Mutating a nanobody against a plant choline kinase domain

The target was a choline kinase N-terminal domain-containing protein from the fabids, and the binder was a nanobody of 118 residues. Structures and effects on binding all came from computation, and none was measured.

Target sequence: MSRDYEYASYNPVAYDLANHFCEMVANYHSETPHVLDYSNYPGLEERQRFVRIYLSSAGYQPSDADVDELVDKSEKYTLANHLFWGLWGIISGYVNKIDFDYVEYARQRFQQYWLRKPALLGDKAKMAL

Starting nanobody: QVQLVESGGGLVRPGGSLRLSCAASGSLSSFNVVGWYRQAPGKQRELVARIFRNGYTAYADSVKGRFTISRDNAKNAVYLQMNSLKPEDTAVYYCNAVRASGGITEYWGQGTQVTVSS

Folding the sequences together gives this model.
């Protein structure tokens, strides 16, 4: 039972934070609500403040190092978040017949995955060699 | 664990109205999307309306203009206002909510019966 939660370096808090930050780019003022505006993605200081408040509200007393570690992990989890919602969009556009452009939504999520991947994974791993 | 509970179903004559409510044991604002599905006897379950976290709403063609999905964060509830009901709207209506949790996790209510009959 509980071993399923240890699988594949899953971290539910970091993933939840990634989802939250990615959702902040949704523009509910837009006439094209499936279009995402990633210029609204929160900056480092804003993400650090949010994470500190989040952990404190959950009863923790986080150090600066604890906050920075979780911010860094949450950024890596944005890659998974983009993939999962992108795939969800493709499937939803195939099976659900409502007036939302799921395919364009998915394309934007996959675009963000490819745009962010080198900075979050590739270049750092390459330099460590 | 999140529970979703529907209410507001019943028997109504054609042309009538009903309002369905979906309440959650946790905050509904934590979900990326909340929606209503329906399943008529002998038919596949179908999505009829969805509200996104950013407030955008989307509808199936068969209900567009007659049904309105809305969210009330103060009451922690999502509603489906169903107007100009037709016998073809007779179904069990299910609340559905989706969020990120180790991937994409989907939650379902138990359903509420809507019957539109003369």
């Amino acid at each position: 039972m509980s071993r399923d939660y240890e699988y594949a370096s899953y971290n539910p808090v970091a993933y939840d934070l990634a989802n939250h930050f990615c959702e902040m780019v949704a523009n509910y003022h837009s006439e094209t609500p499936h279009v995402l505006d990633y210029s609204n993605y929160p900056g480092l200081e804003e993400r650090q403040r949010f994470v500190r408040i989040y952990l404190s509200s959950a009863g923790y007393q986080p150090s600066d190092a604890d906050v920075d570690e979780l911010v860094d992990k949450s950024e890596k989890y944005t890659l998974a978040n983009h993939l999962f919602w992108g795939l969800w969009g493709i499937i939803s556009g195939y099976v659900n017949k409502i007036d939302f452009d799921y395919v364009e939504y998915a394309r934007q999520r996959f675009q963000q995955y490819w745009l962010r991947k080198p900075a979050l994974l590739g270049d750092k791993a390459k330099m460590a060699l | 664990q999140v529970q979703l509970v529907e209410s507001g179903g019943g028997l109504v004559r054609p042309g009538g109205s009903l309002r369905l409510s979906c309440a959650a044991s946790g905050s509904l604002s934590s979900f990326n999307v909340v929606g209503w599905y329906r399943q008529a006897p002998g038919k596949q379950r179908e999505l009829v309306a969805r509200i996104f976290r950013n407030g955008y709403t989307a509808y199936a063609d068969s209900v567009k203009g007659r049904f309105t999905i809305s969210r009330d964060n103060a009451k922690n509830a999502v509603y489906l206002q169903m107007n100009s009901l037709k016998p073809e709207d007779t179904a069990v209506y299910y609340c559905n909510a989706v969020r990120a949790s180790g991937g994409i996790t989907e939650y379902w209510g138990q359903g509420t019966q809507v019957t539109v009959s003369s």

Numbering runs sequentially along each chain, without an antibody scheme. In the starting model, the nanobody's CDR2 lay along a target loop, with Arg50, Phe52, Tyr56, Ala58 and Tyr59 meeting the stretch from target Ile98 to Phe100. Framework residues joined in, Leu47 resting against target Asn96 and Ile98, and Lys64 forming a salt bridge with target Asp99. CDR1 and CDR3 faced helices bearing target Tyr15, Asn19, Glu23, Trp85 and Trp88. This design served as the current lead, against which each mutant was compared until one replaced it.

The first mutant had leucine in place of Phe52 and phenylalanine in place of Tyr56, both in CDR2. The modelled interface deteriorated sharply, and no reliable pose emerged. Both original rings had lain against target Phe100, while Tyr56 also touched target Pro33 and hydrogen-bonded to the backbone of target Asp99. Losing either a ring or that hydroxyl could have been responsible.

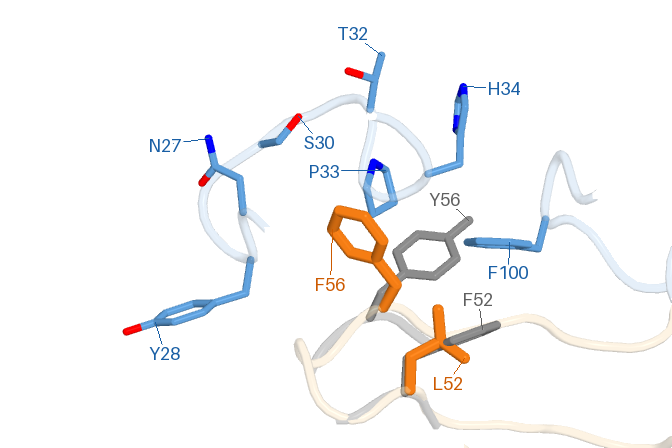
Leu52 and Phe56 overlaid on the lead's pose near target Tyr28, Pro33 and Phe100, with old side chains gray, new ones orange and target residues blue. In every panel, a dashed line is a polar contact in that particular model; the discussion ignores those that don't recur across predictions.

Leucine in place of Arg99 with glycine in place of Ser101, in CDR3, was predicted to be deleterious. Arg99 had only grazed target Trp85, and Ser101 target Tyr10 and Tyr15. Such faint contacts do not explain why the mutant could not be placed with confidence, although glycine may have loosened the loop.

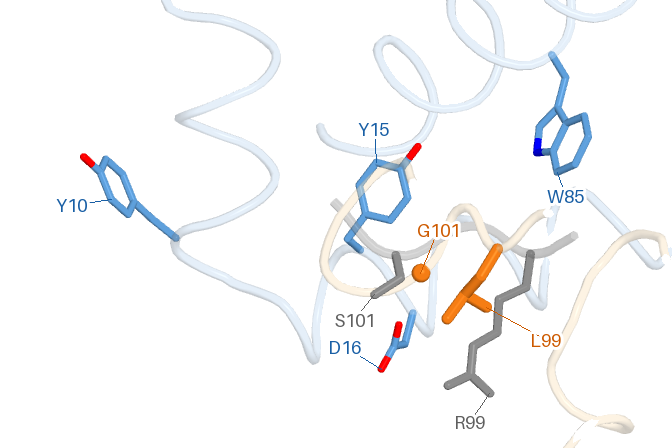
Leu99 and Gly101 with target Tyr10, Tyr15 and Trp85.

With isoleucine in place of Asn32 in CDR1 and asparagine in place of Tyr59 in CDR2, the modelled interface deteriorated greatly and the pose became uncertain. Asn32 had hydrogen-bonded to target Asn19 and Glu23, which a hydrocarbon side chain cannot do. Tyr59 had bonded to target Asp99 through its backbone, so any effect of replacing its ring was probably indirect.

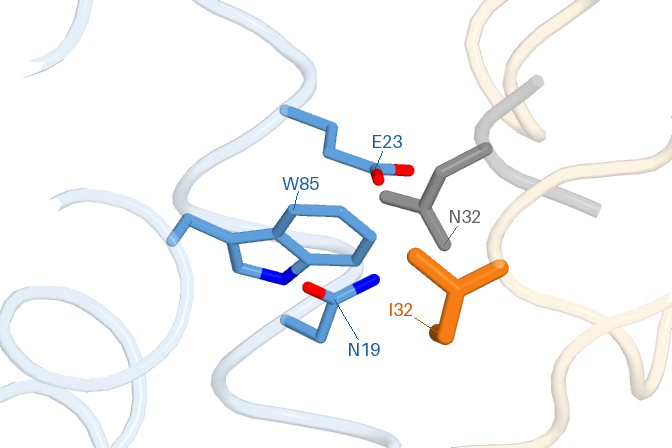
Isoleucine at position 32 with target Asn19, Glu23 and Trp85.

Tryptophan in place of Tyr56 and methionine in place of Tyr59 were together predicted to be strongly deleterious, leaving no dependable pose. Tryptophan kept position 56 aromatic, but its larger ring may have suited the space by target Pro33 and Phe100 poorly, and it lacked a hydroxyl for the target Asp99 backbone. Methionine's share could not be separated.

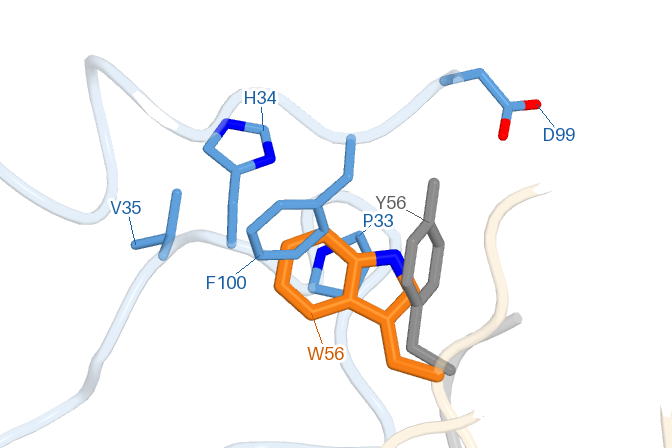
Tryptophan at position 56, overlaid on the lead's pose, near target Pro33, Asp99 and Phe100.

Another mutant carried glutamate in place of Ala58 in CDR2 and arginine in place of Ala100 in CDR3. Its modelled interface deteriorated severely, with no settled placement. Ala58 had sat against target Ile98 and Asp99, and Ala100 against target Tyr15, Asn19 and Trp85. Long, charged side chains plausibly crowded these spots, and glutamate would also have brought like charge near target Asp99.

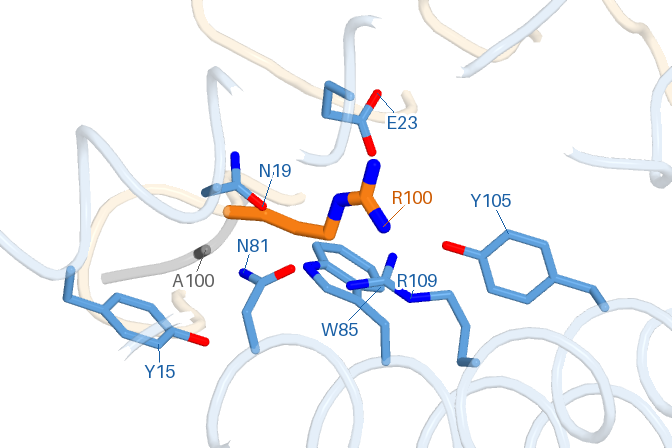
Arginine at position 100, overlaid on the lead's pose, among target Tyr15, Asn19, Glu23 and Trp85.

Methionine in place of both Phe52 and the CDR3 residue Gly102 was predicted to be highly deleterious. Phe52 had offered a flat ring to target Phe100, and the Gly102 backbone had hydrogen-bonded to target Tyr10. A flexible chain might have fitted poorly at either site, but without a trustworthy pose the cause stayed open.

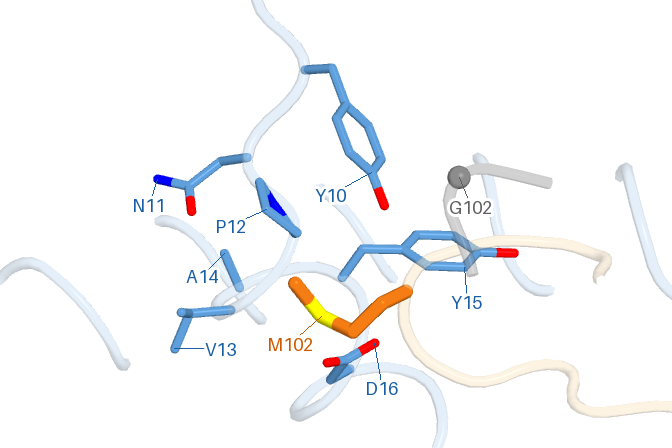
Methionine at position 102, overlaid on the lead's pose, near target Tyr10, Pro12 and Tyr15.

The modelled interface deteriorated markedly with glutamine in place of Phe52 and tyrosine in place of Val98 in CDR3. Glutamine put a polar amide where a ring had met target Phe100, and tyrosine added bulk where valine had rested on target Trp85. Either could account for the lack of a convincing pose.

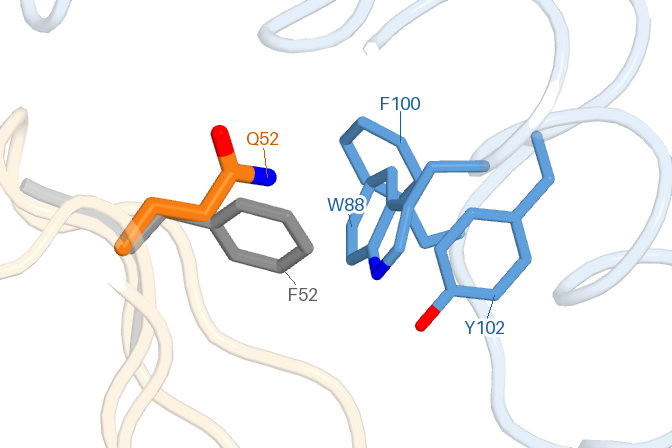
Glutamine at position 52, overlaid on the lead's pose, with target Trp88, Phe100 and Tyr102.

Isoleucine in place of Ala58, on its own, was predicted to be strongly deleterious and gave no reliable pose. Here the effect belonged to one mutation. Alanine's methyl group had fitted against target Ile98 and Asp99, just beside the backbone pairing of Tyr59 with that loop. A larger, branched side chain probably pushed the chains apart, even though it was hydrophobic.

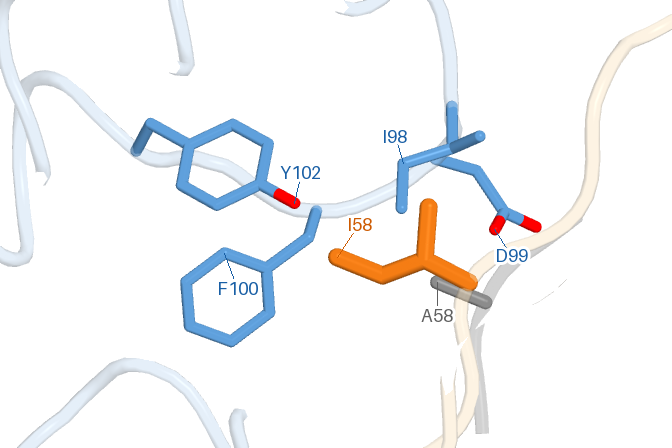
Isoleucine at position 58, overlaid on the lead's pose, beside target Ile98, Asp99 and Phe100.

With aspartate in place of Thr57 in CDR2, the modelled interface improved. Threonine had only brushed target Asp99, and aspartate made no lasting contact with the target. Nearby, the nanobody's Arg53 came against target Glu23, while Asn54 left target Tyr28. The benefit may have come from a shift in CDR2, though the contacts offered no clear explanation. This mutant became the current lead, and Asp57 was carried forward.

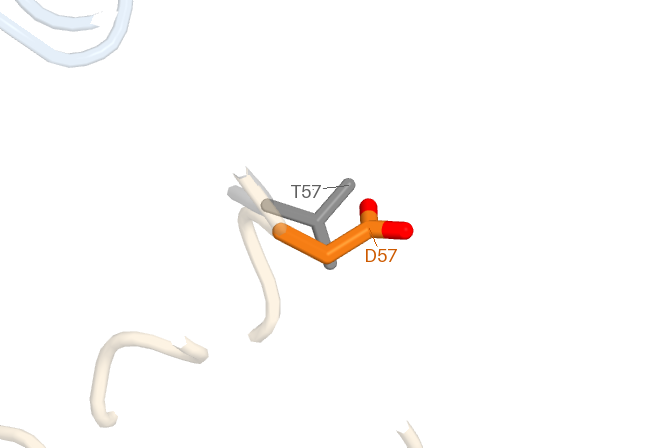
Aspartate in place of Thr57, with no target residue near enough to be drawn.

Tryptophan in place of Phe52 with asparagine in place of Tyr56 was predicted to be very deleterious, and the pose was unresolved. The pair enlarged one ring beside target Phe100 and removed the other, which had also reached target Pro33 and Asp99. Keeping position 52 aromatic was not enough in this combination.

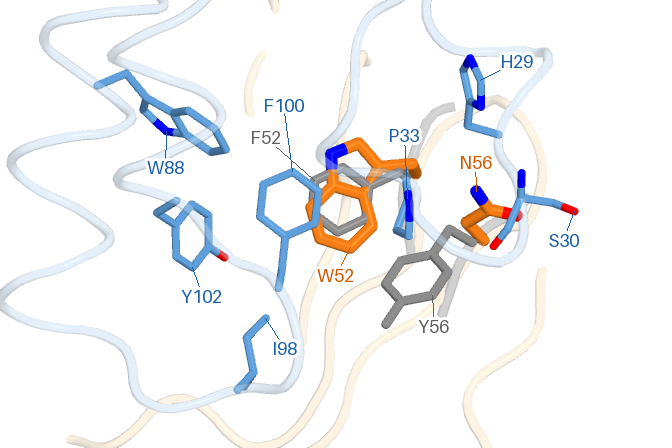
Trp52 and Asn56, overlaid on the lead's pose, near target Pro33, Trp88 and Phe100.

Isoleucine in place of Phe52 and asparagine in place of Tyr59 made the modelled interface deteriorate steeply, with no credible placement. Branched isoleucine may have been a poor substitute for the ring against target Phe100. Asparagine could in principle have kept the backbone bond to target Asp99, but might have supported the local conformation less well.

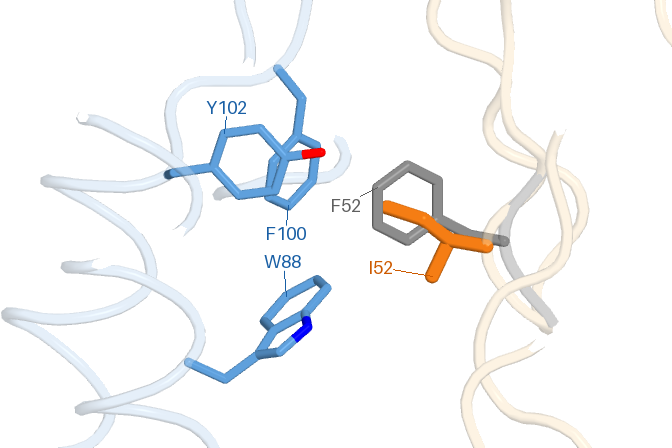
Isoleucine at position 52, overlaid on the lead's pose, near target Trp88, Phe100 and Tyr102.

Glutamate in place of Arg50 in CDR2, paired with proline in place of Gly102, was predicted to be beneficial. Despite the reversed charge, Glu50 still leaned on target Ile98 and hydrogen-bonded to target Tyr102, whose hydroxyl can both donate and accept. Gly102 had scarcely reached target Tyr15 in the current lead, whereas proline nestled against target Pro12 and Tyr15 and may have stiffened CDR3.

Elsewhere, Val33 gained contact with target Trp85, Phe52 with target Trp88, and Lys64 settled against target Asp99, while Ile104 withdrew from target Phe84 and Trp85. Neither mutation could be credited alone, and both joined Asp57 in the current lead.

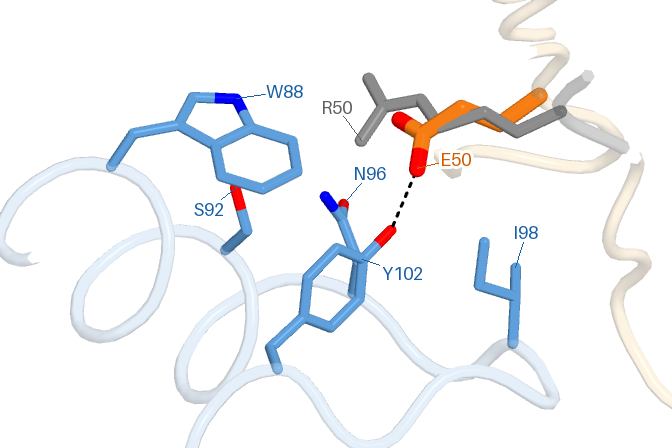
Glutamate in place of Arg50 with target Trp88, Ile98 and Tyr102.

The next mutant had glutamine in place of Asn32 and arginine in place of Asn54 in CDR2, and the modelled interface improved. Gln32 kept the hydrogen bond to target Asn19 and still lay against target Glu23 and Trp85, though it no longer hydrogen-bonded to Glu23. Asn54 had been touching target Tyr28 in this lead. Arg54 reached both Tyr28 and Glu23, as Arg53 lost its packing against the latter. A long, positive side chain plausibly suited this aromatic and acidic patch, but it was not tested alone. The current lead took on both mutations.

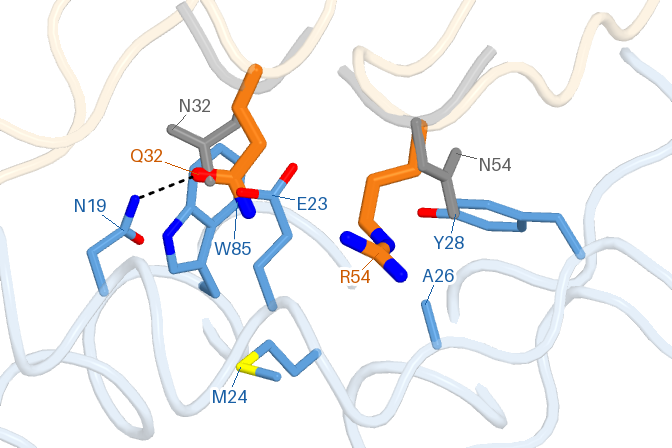
Gln32 and Arg54 with target Asn19, Glu23, Tyr28 and Trp85.

Valine in place of Gln32 with histidine in place of Tyr59 was predicted to be severely deleterious, and no firm pose was found. Valine removed the amide that bonded to target Asn19, echoing the earlier isoleucine. However, both of those mutants also replaced Tyr59, whose backbone held target Asp99, so a need for polarity at position 32 remained an inference.

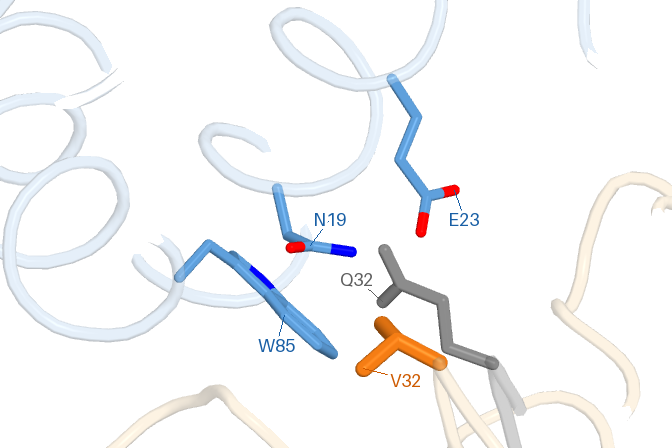
Valine in place of Gln32 near target Asn19, Glu23 and Trp85.

With tryptophan in place of Gly55 and leucine in place of Ala58, both in CDR2, the modelled interface deteriorated greatly. Glycine had hardly met target Tyr28, whereas tryptophan pressed against Tyr28 and Glu23. Leucine kept contact with target Ile98 but traded Asp99 for Phe100. Meanwhile Gln32 lost its hydrogen bond to target Asn19, now merely touching it, and parted from Glu23, and Glu50 left target Ile98. The added bulk seemed to gain contacts at the expense of the existing fit.

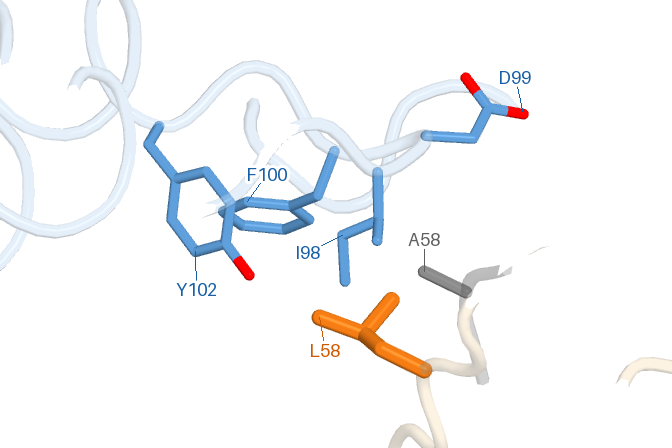
Leucine in place of Ala58 beside target Ile98, Asp99 and Phe100.

Proline in place of Val33 in CDR1 and threonine in place of Ile104 in CDR3 were predicted to be strongly deleterious, yielding no dependable pose. Val33 had lain against target Trp85 and Trp88, while Ile104 no longer made steady contact. Proline was the likelier cause, since it removes a backbone NH and restricts the chain, but the pair was never separated.

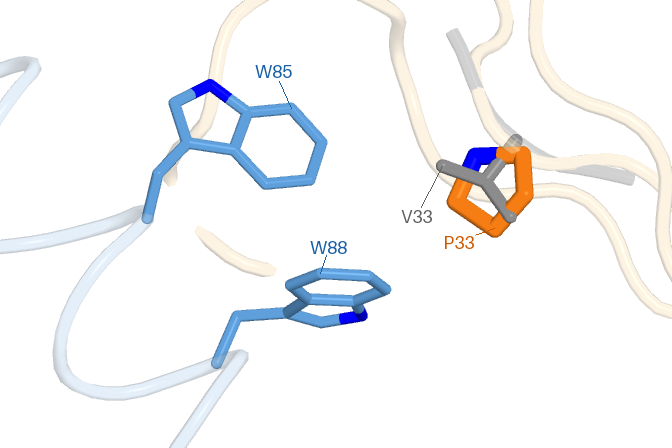
Proline at position 33, overlaid on the lead's pose, with target Trp85 and Trp88.

The best design overall therefore carried Gln32, Glu50, Arg54, Asp57 and Pro102. Its modelled interface was greatly improved over the start, although confidence in it was only moderate. In its final model, Arg53 formed a salt bridge with target Glu23, and Pro102 rested against target Tyr10 and Tyr15.

Final nanobody: QVQLVESGGGLVRPGGSLRLSCAASGSLSSFQVVGWYRQAPGKQRELVAEIFRRGYDAYADSVKGRFTISRDNAKNAVYLQMNSLKPEDTAVYYCNAVRASPGITEYWGQGTQVTVSS

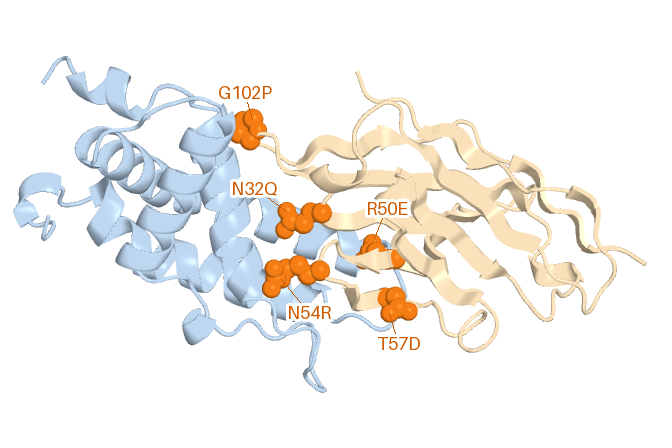
The whole final complex, with the target pale blue, the nanobody pale orange and side chains differing from the start as orange spheres.

Against this target, the predictions favored a close CDR2 fit along the loop from target Ile98 to Phe100. That meant Phe52 and Tyr56 as rings against target Phe100, a small Ala58, the Tyr59 backbone and Lys64 holding target Asp99, and a hydrogen-bonding partner for target Tyr102 at position 50. On the helices, they favored compact nonpolar Val33, Val98 and Ala100 around target Trp85, an amide at position 32 for target Asn19, and proline at 102 against target Tyr15. Arginines at 53 and 54 suited the area around target Glu23, and aspartate at 57 was predicted to help without steady contact.

The clearest thing to avoid was extra bulk at position 58. Every mutant replacing Phe52, Tyr56 or Tyr59 also fared far worse, as did those with a hydrophobic residue at 32, proline at 33 or larger residues at 55, 98 or 100, though each of these came with a second mutation.